# Swapping side chains in a minibinder against TraD

The target is the conjugal transfer protein TraD from Pseudomonadota.

Target sequence: MASFRIETHIANLRQLEKPSTEQRILILLYDKTDRTPKEERDLKALIRSEKAQEAVKEAKAKASEAKARSSKIAKRERDAKDKERTHNLIQSAGLLILAGLVDSKTGNPTWDKGELLGALASMAKAEINDTKRQEWKEKGDALLAGEK

Starting binder: GEEEEEFEEEIEEEFEDFEEDFESFFAVYFYYELNILAAEGYPDDEIDKLEEYFDENFDELAEEFLEFVEEQEAKNPDLSIKEIFRMFMRALR

The predicted pose of the binder on its target:
């Protein structure tokens, strides 16, 4: 907790365009040369109120900094996830290129789009036994390795 | 009165969002309590001694209050932080 300095605080209050009624009274009492005992008590109470308000401002500033830091972390995580998704999509398209279904130079399918979609949707719904899956995997691994 | 009630509501609302700043919470409630004591007629010189002690020993008092909060919450989890604070202030006086 930073030390409260009444002289500095009063100087700041004088710069306000719309000080509160209590702040105006504080300045008047602070500047008064001959205070009554009641005025001394009022001055002290107003100073305590200002100290409490400064503690609120400090709490708000610390919370705002923590919230800003948390938002930066969340944004970084979202950006990393988007980048990963894009990378995975590109790799998936690469499989189509290696299979001969997309022309790498133009990005266009080598088949009619309707025919390609129909074939892919049918393949996705097919029930394939383990033996056939292994055969497909061996063929695909060869293509990934640059073999025919 | 109403100004004090509005201030309490503002403080409670702000601290719901700012759990990390226990020390600022303690300072706010401490100065607020001194003004309540003054309004209730507690001796001005005793209030001044408490304020001076607080201003000079804030770090230690904040740690003591945190330990007290943890102790009281373990004994009675239904106590509010405001109630625990008032218990602490009574012991401090």
């Amino acid at each position: 907790m930073a030390s409260f300095r009444i002289e500095t605080h009063i100087a700041n209050l004088r710069q306000l365009e719309k000080p509160s009624t209590e702040q105006r009274i504080l300045i008047l009492l602070y500047d008064k040369t001959d205070r009554t005992p009641k005025e001394e008590r009022d001055l002290k109470a107003l100073i305590r109120s200002e100290k409490a308000q400064e503690a609120v401002k400090e709490a708000k500033a610390k919370a705002s900094e923590a919230k800003a830091r948390s938002s930066k972390i969340a944004k970084r995580e979202r950006d990393a996830k988007d980048k990963e998704r894009t990378h995975n999509l590109i790799q998936s398209a690469g499989l189509l290129i290696l299979a001969g279904l997309v022309d790498s130079k133009t990005g266009n399918p080598t088949w009619d789009k309707g025919e390609l979609l129909g074939a892919l949707a049918s393949m996705a719904k097919a029930e394939i036994n383990d033996t056939k899956r292994q055969e497909w995997k061996e063929k695909g691994d060869a293509l990934l390795a640059g073999e025919k | 009165g109403e100004e004090e009630e509005e201030f309490e509501e503002e403080i409670e609302e702000e601290f719901e969002d700012f759990e990390e700043d226990f020390e600022s919470f303690f300072a706010v409630y401490f100065y607020y309590e001194l003004n309540i004591l003054a309004a209730e007629g507690y001796p001005d010189d005793e209030i001044d001694k408490l304020e001076e002690y607080f201003d000079e020993n804030f770090d230690e008092l904040a740690e003591e209050f945190l330990e007290f909060v943890e102790e009281q919450e373990a004994k009675n989890p239904d106590l509010s932080i405001k109630e625990i604070f008032r218990m602490f202030m009574r012991a401090l006086r």

All structures and effects here come from comparing predicted complexes, and none has been measured.

## E3N/A27R/Y31K

The starting binder is the first template, the design that a variant is built on and judged against. Its Y31 packs against the target's R48, K51 and A52, A27 grazes target M1 and A55, and E3 has no steady contact.

These swaps are predicted to disfavor binding, so the template stays. The variant has no reliable pose. Replacing an aromatic ring with lysine beside positively charged target residues may be costly, though A27R could also contribute.

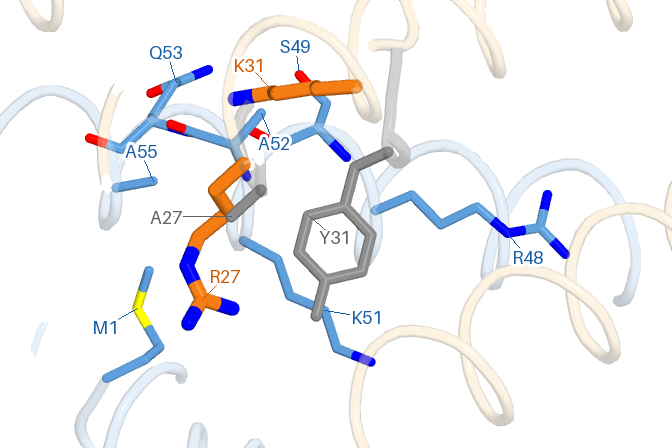
Y31K and A27R overlaid on the template's pose near target R48, K51, A52 and A55, with old side chains gray, new ones orange and target residues blue. These views use one predicted model apiece and draw its polar contacts as dashes; only those that persist from model to model count as bonds in the text.

## D21A/S24P/E51Q/E70M

Binder D21 packs on target A59 and K62 and forms a salt bridge with K62, while S24 rests on A59. Binder E51 forms salt bridges with target R48 and K51, and E70 has no steady partner.

With these swaps, predicted binding holds about steady, and the template is unchanged. The pose shifts. Binder A21 only brushes the target, but P24 packs on target A55, E58 and A59. Binder Q51 hydrogen-bonds to target R48, yet cannot form salt bridges. Gains and losses may be cancelling.

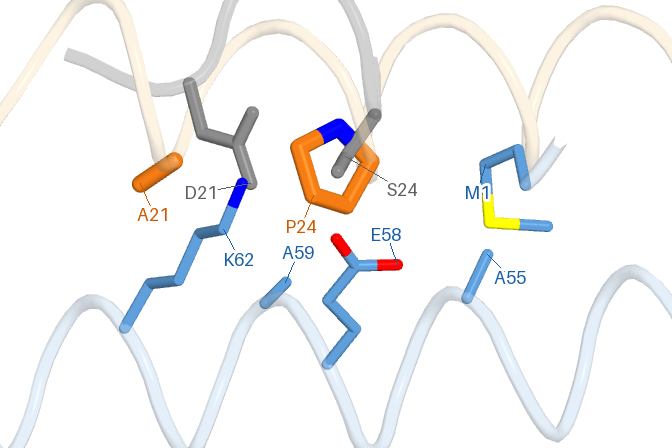
S24P and D21A beside target A55, E58, A59 and K62.

## I11V/F15W/E51A

Binder I11 has no steady contact, F15 grazes target A59, and E51 pairs with target R48 and K51.

Versus the template, this variant is predicted to bind worse and is dropped. No dependable pose emerges. Losing the carboxylate at binder position 51 is a plausible cause, although the bulkier W15 may matter too.

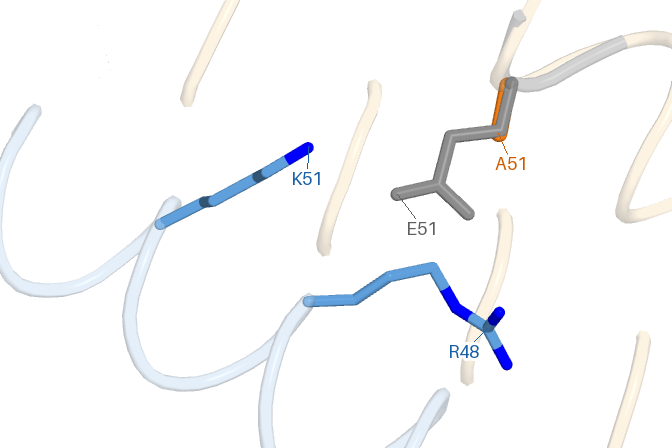
E51A with target R48 and K51.

## S24A/A38L/E51F

Binder S24 sits on target A59, A38 lightly touches target R48, and E51 bridges R48 and K51.

Predicted affinity declines, and the swaps are discarded. The binder cannot be placed with confidence. Phenylalanine offers packing surface but no charge to complement the target's, which may explain part of the decline.

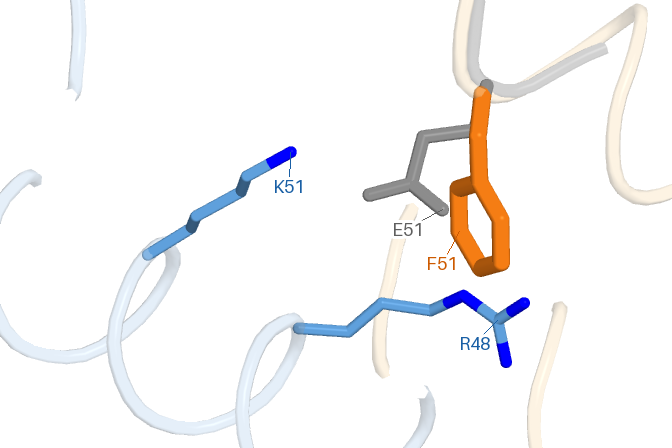
E51F overlaid on the template's pose, with target R48 and K51.

## E23D/D44Q/E51M

Binder E23 has no steady contact. D44 forms a salt bridge with target R41, as E51 does with target R48 and K51.

The swaps make the binder a poorer predicted partner, so the template stands. The pose is again uncertain. D44Q and E51M each remove negative charge facing a basic stretch of the target helix, a likely reason.

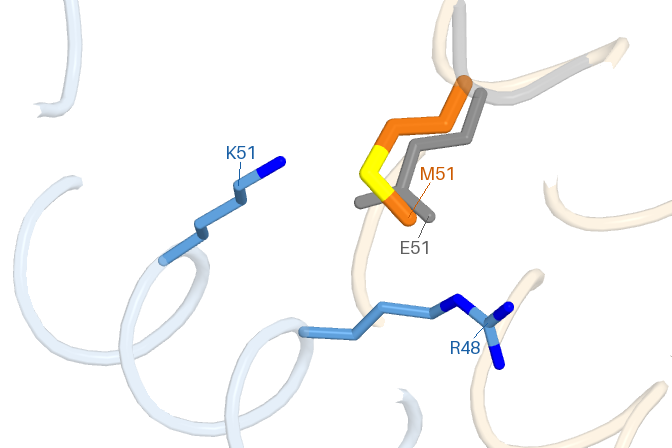
E51M overlaid on the template's pose, with target R48 and K51.

## D21A/S24P

Binder D21 pairs with target K62, and both it and S24 pack on target A59.

This pair is predicted to favor binding, and the variant becomes the template. Binder A21 has no steady contact, whereas P24 packs on target M1, E58, A59 and K62. Binder A27 also settles against target M1. Proline's compact, nonpolar ring probably suits the surface around A59, although the two swaps cannot be separated.

The same pair gave no gain alongside E51Q/E70M. Since binder position 70 makes no steady contact, E51Q is the likelier drag there.

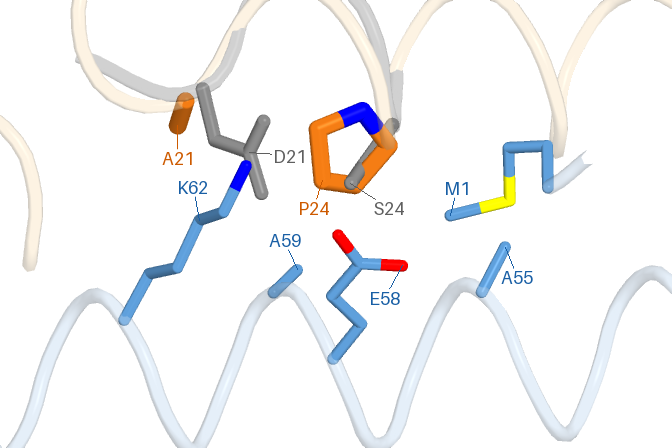
S24P and D21A with target M1, E58, A59 and K62.

## E3K/V28A/F54L/F58K

Binder V28 packs on target A55 and V56, and F58 on target M1. E3 and F54 have no steady partners.

When these swaps enter the template, predicted binding improves, and all four are kept. The pose shifts: binder A28 now packs on target A52, and K58 still meets M1. Binder E10 loses a salt bridge to target K60, and P24 leaves target K62. A smaller residue at position 28 may let the helices nest better, but no variant isolates it.

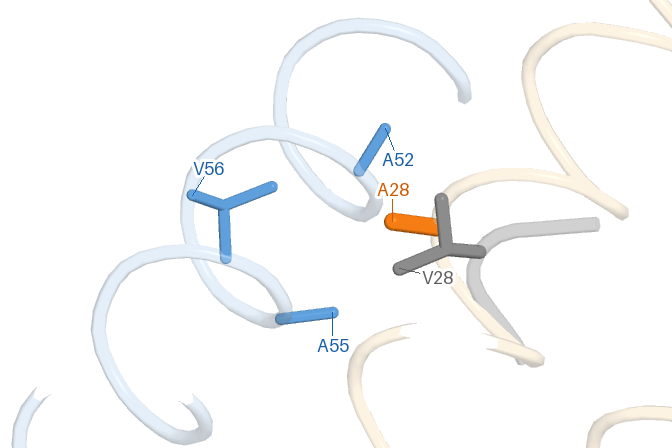
V28A with target A52, A55 and V56.

## E20I/P24M/Y31Q/D48Y

Binder E20 grazes target K62, P24 packs on target A55, E58 and A59, and Y31 on target R48, K51 and A52. Binder D48 forms salt bridges with target K44 and R48.

This variant is predicted to bind far worse than the template and is set aside. It has no trustworthy pose. Disturbing packing and charge pairing together probably removes too much support.

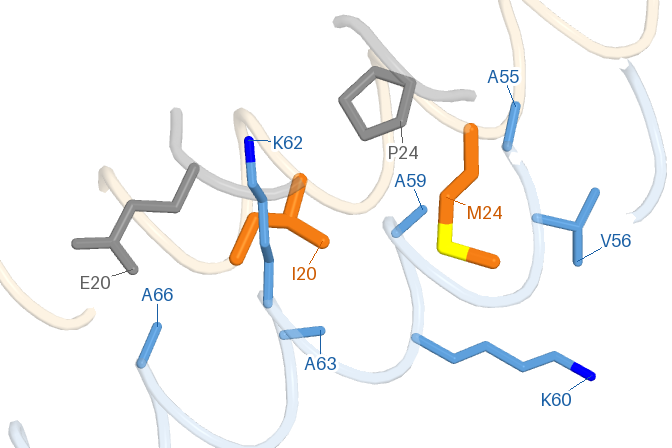
P24M and E20I overlaid on the template's pose, near target A55, A59, K62 and A66.

## E9L/Y31K/E51L

Binder E9 has no steady contact, while Y31 and E51 both engage target R48 and K51.

Predicted affinity falls sharply, and nothing carries forward. No convincing pose is found. The likely trouble is that a basic patch of the target loses its aromatic and acidic partners and faces a lysine instead.

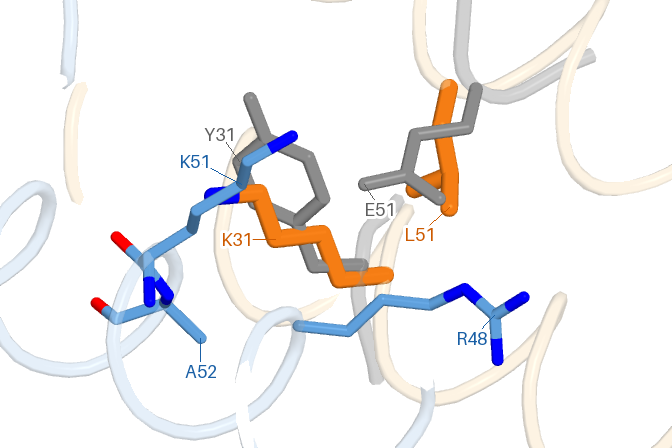
Y31K and E51L overlaid on the template's pose, with target R48, K51 and A52.

## Y29M/D78G/S80T

Binder Y29 lies in the first helix, and D78 and S80 lie in a loop. None steadily touches the target.

These swaps make the binder a better predicted partner, and they join the template. The new residues also lack steady contacts, and binder F25 loses its packing on target A59. The contacts do not explain the gain.

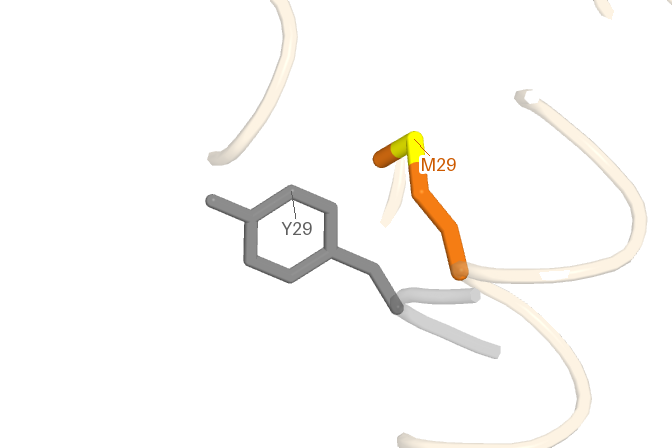
Y29M, with no target residue near enough to draw.

## E14Y/L34E/A38Y

Binder E14 hydrogen-bonds to target S70. L34 packs on target R48, which A38 just brushes.

The combination is predicted to strongly disfavor binding and is dropped. Yet new contacts appear: binder Y14 packs on target K60, E34 forms a salt bridge with target R48, and Y38 packs on target R41 and A45 and hydrogen-bonds to D42. Meanwhile binder A28 loses target A52. The added bulk may prop the helices apart, so extra contacts need not mean a better fit.

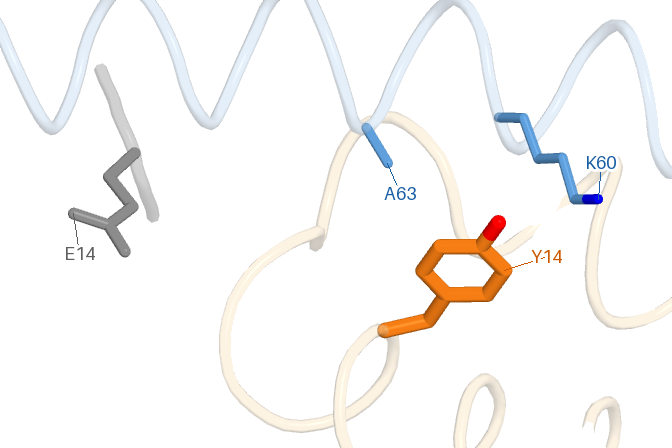
E14Y with target K60 and A63, the old binder overlaid on the new pose.

## E14M/A38V

Binder E14 hydrogen-bonds to target S70, and A38 grazes target R48.

With these swaps, predicted binding declines, and the template remains. Binder M14 has no steady contact, and V38 still only grazes target R48. Binder N35 and D48 gain contacts with R48, evidently without compensating. The lost hydrogen bond may matter, or valine's branched side chain may suit the helix less well than alanine's.

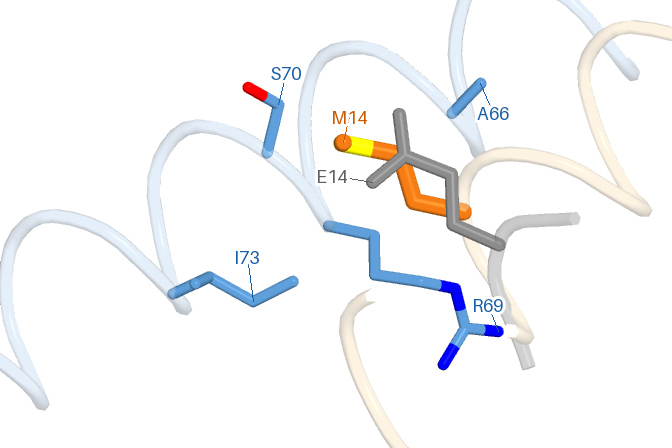
E14M with target A66, R69, S70 and I73.

## A21Y/Y31M/A38L/D48E

In this template, binder A21 packs on target K62, and Y31 on target R48, K51 and A52. Binder A38 grazes target R48, and D48 pairs with target K44.

Versus the template, the variant is predicted to bind much worse and is discarded. The pose shifts. Binder Y21 reaches target K62, A63 and A66, L38 makes only glancing contact, and E48 keeps the salt bridge. Binder M31 holds target K51 and A52 but loses R48. That loss, or the bulk at positions 21 and 38, may be responsible.

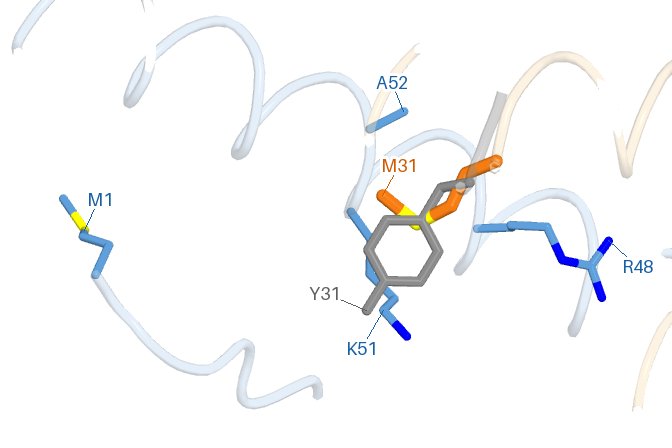
Y31M with target R48, K51 and A52.

## Y31W/E51V

Binder Y31 packs on target R48, K51 and A52, and E51 forms salt bridges with R48 and K51.

Predicted affinity drops steeply, so the template stays. The pose is unreliable. Keeping an aromatic ring is not enough here: tryptophan may be too large, or losing the glutamate may dominate.

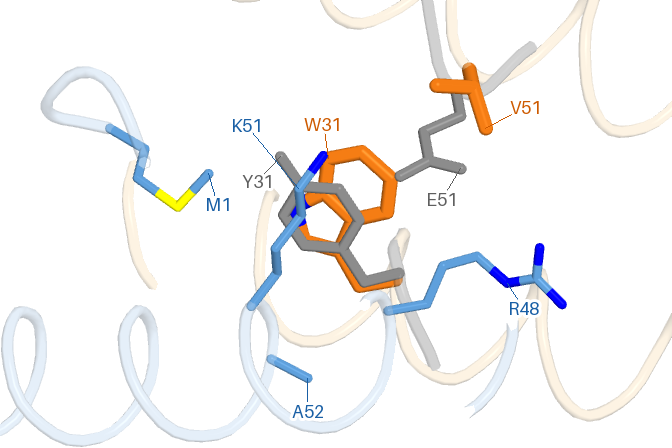
Y31W and E51V with target R48, K51 and A52.

## Y31V/Y32W

Binder Y31 covers target R48, K51 and A52, and its neighbor Y32 also packs on A52.

This pair makes the binder a far weaker predicted partner and is not kept. Binder V31 touches the same target residues as the tyrosine, while W32 only skims target S49 and A52. Binder L34 loses target R48 and K58 loses target M1, although N35 and D48 gain contacts with R48. Valine probably covers the patch less fully, and tryptophan may fit poorly beside it.

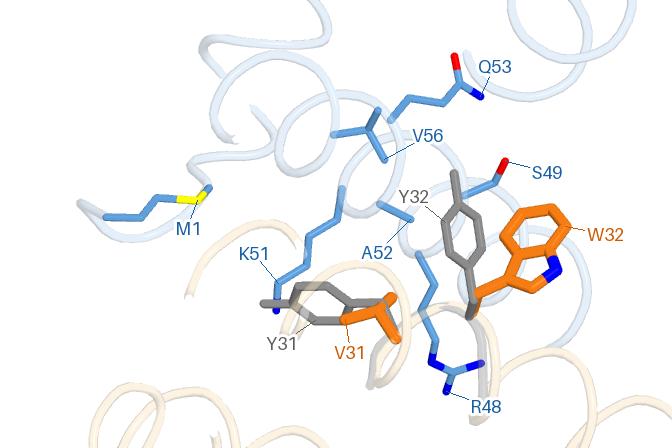
Y31V and Y32W with target R48, S49, K51 and A52.

## F7V/E8A/E20P

Binder F7 packs on target I73, E20 packs on target K62, and E8 has no steady contact.

These swaps are predicted to favor binding and are carried forward. Binder V7 grazes target V56, P20 grazes target K62 and A66, and A8 has no steady partner. Binder F25 regains its packing on target A59. Smaller side chains may let the helix seat better, but the contacts explain little of the gain.

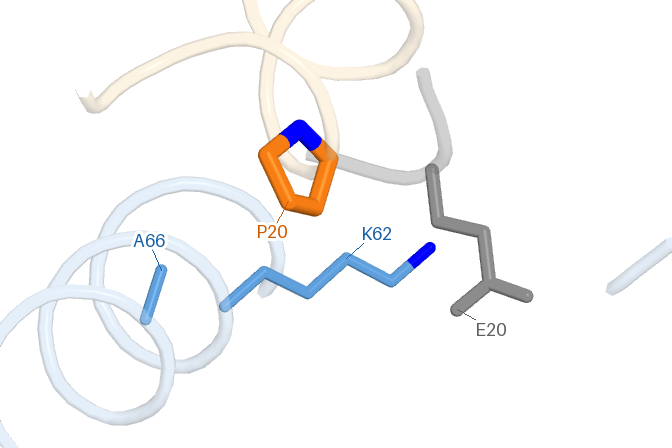
E20P with target K62 and A66.

## The resulting design

This last variant is the best overall, with a confidently modelled interface and far better predicted binding than the start. It carries E3K/F7V/E8A/E20P/D21A/S24P/V28A/Y29M/F54L/F58K/D78G/S80T.

Final binder: GEKEEEVAEEIEEEFEDFEPAFEPFFAAMFYYELNILAAEGYPDDEIDKLEEYLDENKDELAEEFLEFVEEQEAKNPGLTIKEIFRMFMRALR

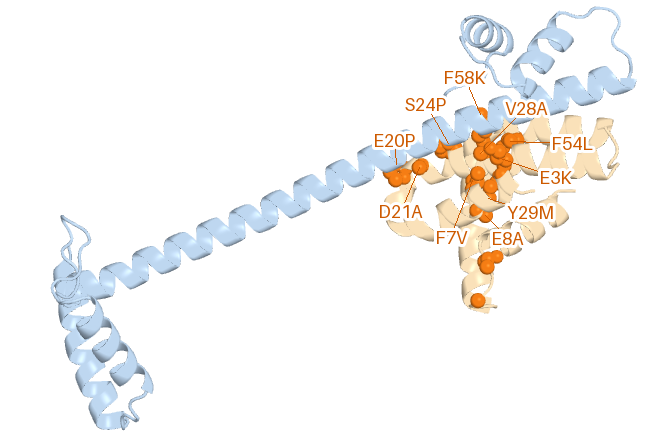
The whole final complex, with the target pale blue, the binder pale orange and side chains that differ from the start shown as orange spheres.

## What TraD wants from a binder

The predictions favor acidic side chains facing the basic part of the target helix. Binder D44 pairs with target R41, D48 with K44, E51 with R48 and K51, and D55 with K51. Binder N35 adds hydrogen bonds to target R48 and the backbone of A45, while L34 packs on R48.

At the center, they favor tyrosine at binder position 31, lying across target R48, K51 and A52, with Y32 alongside. Along the alanine-rich stretch from target A52 to A63, they favor compact, nonpolar residues at binder positions 21, 24 and 28 (alanine, proline and alanine), with F18 and F25 adding packing.

The changes to avoid are replacing binder Y31, removing the charge of E51, enlarging A38 and exchanging E14 for methionine or tyrosine. No variant containing any of these improves predicted binding. Every variant combines swaps, however, so these are recurring patterns rather than isolated effects.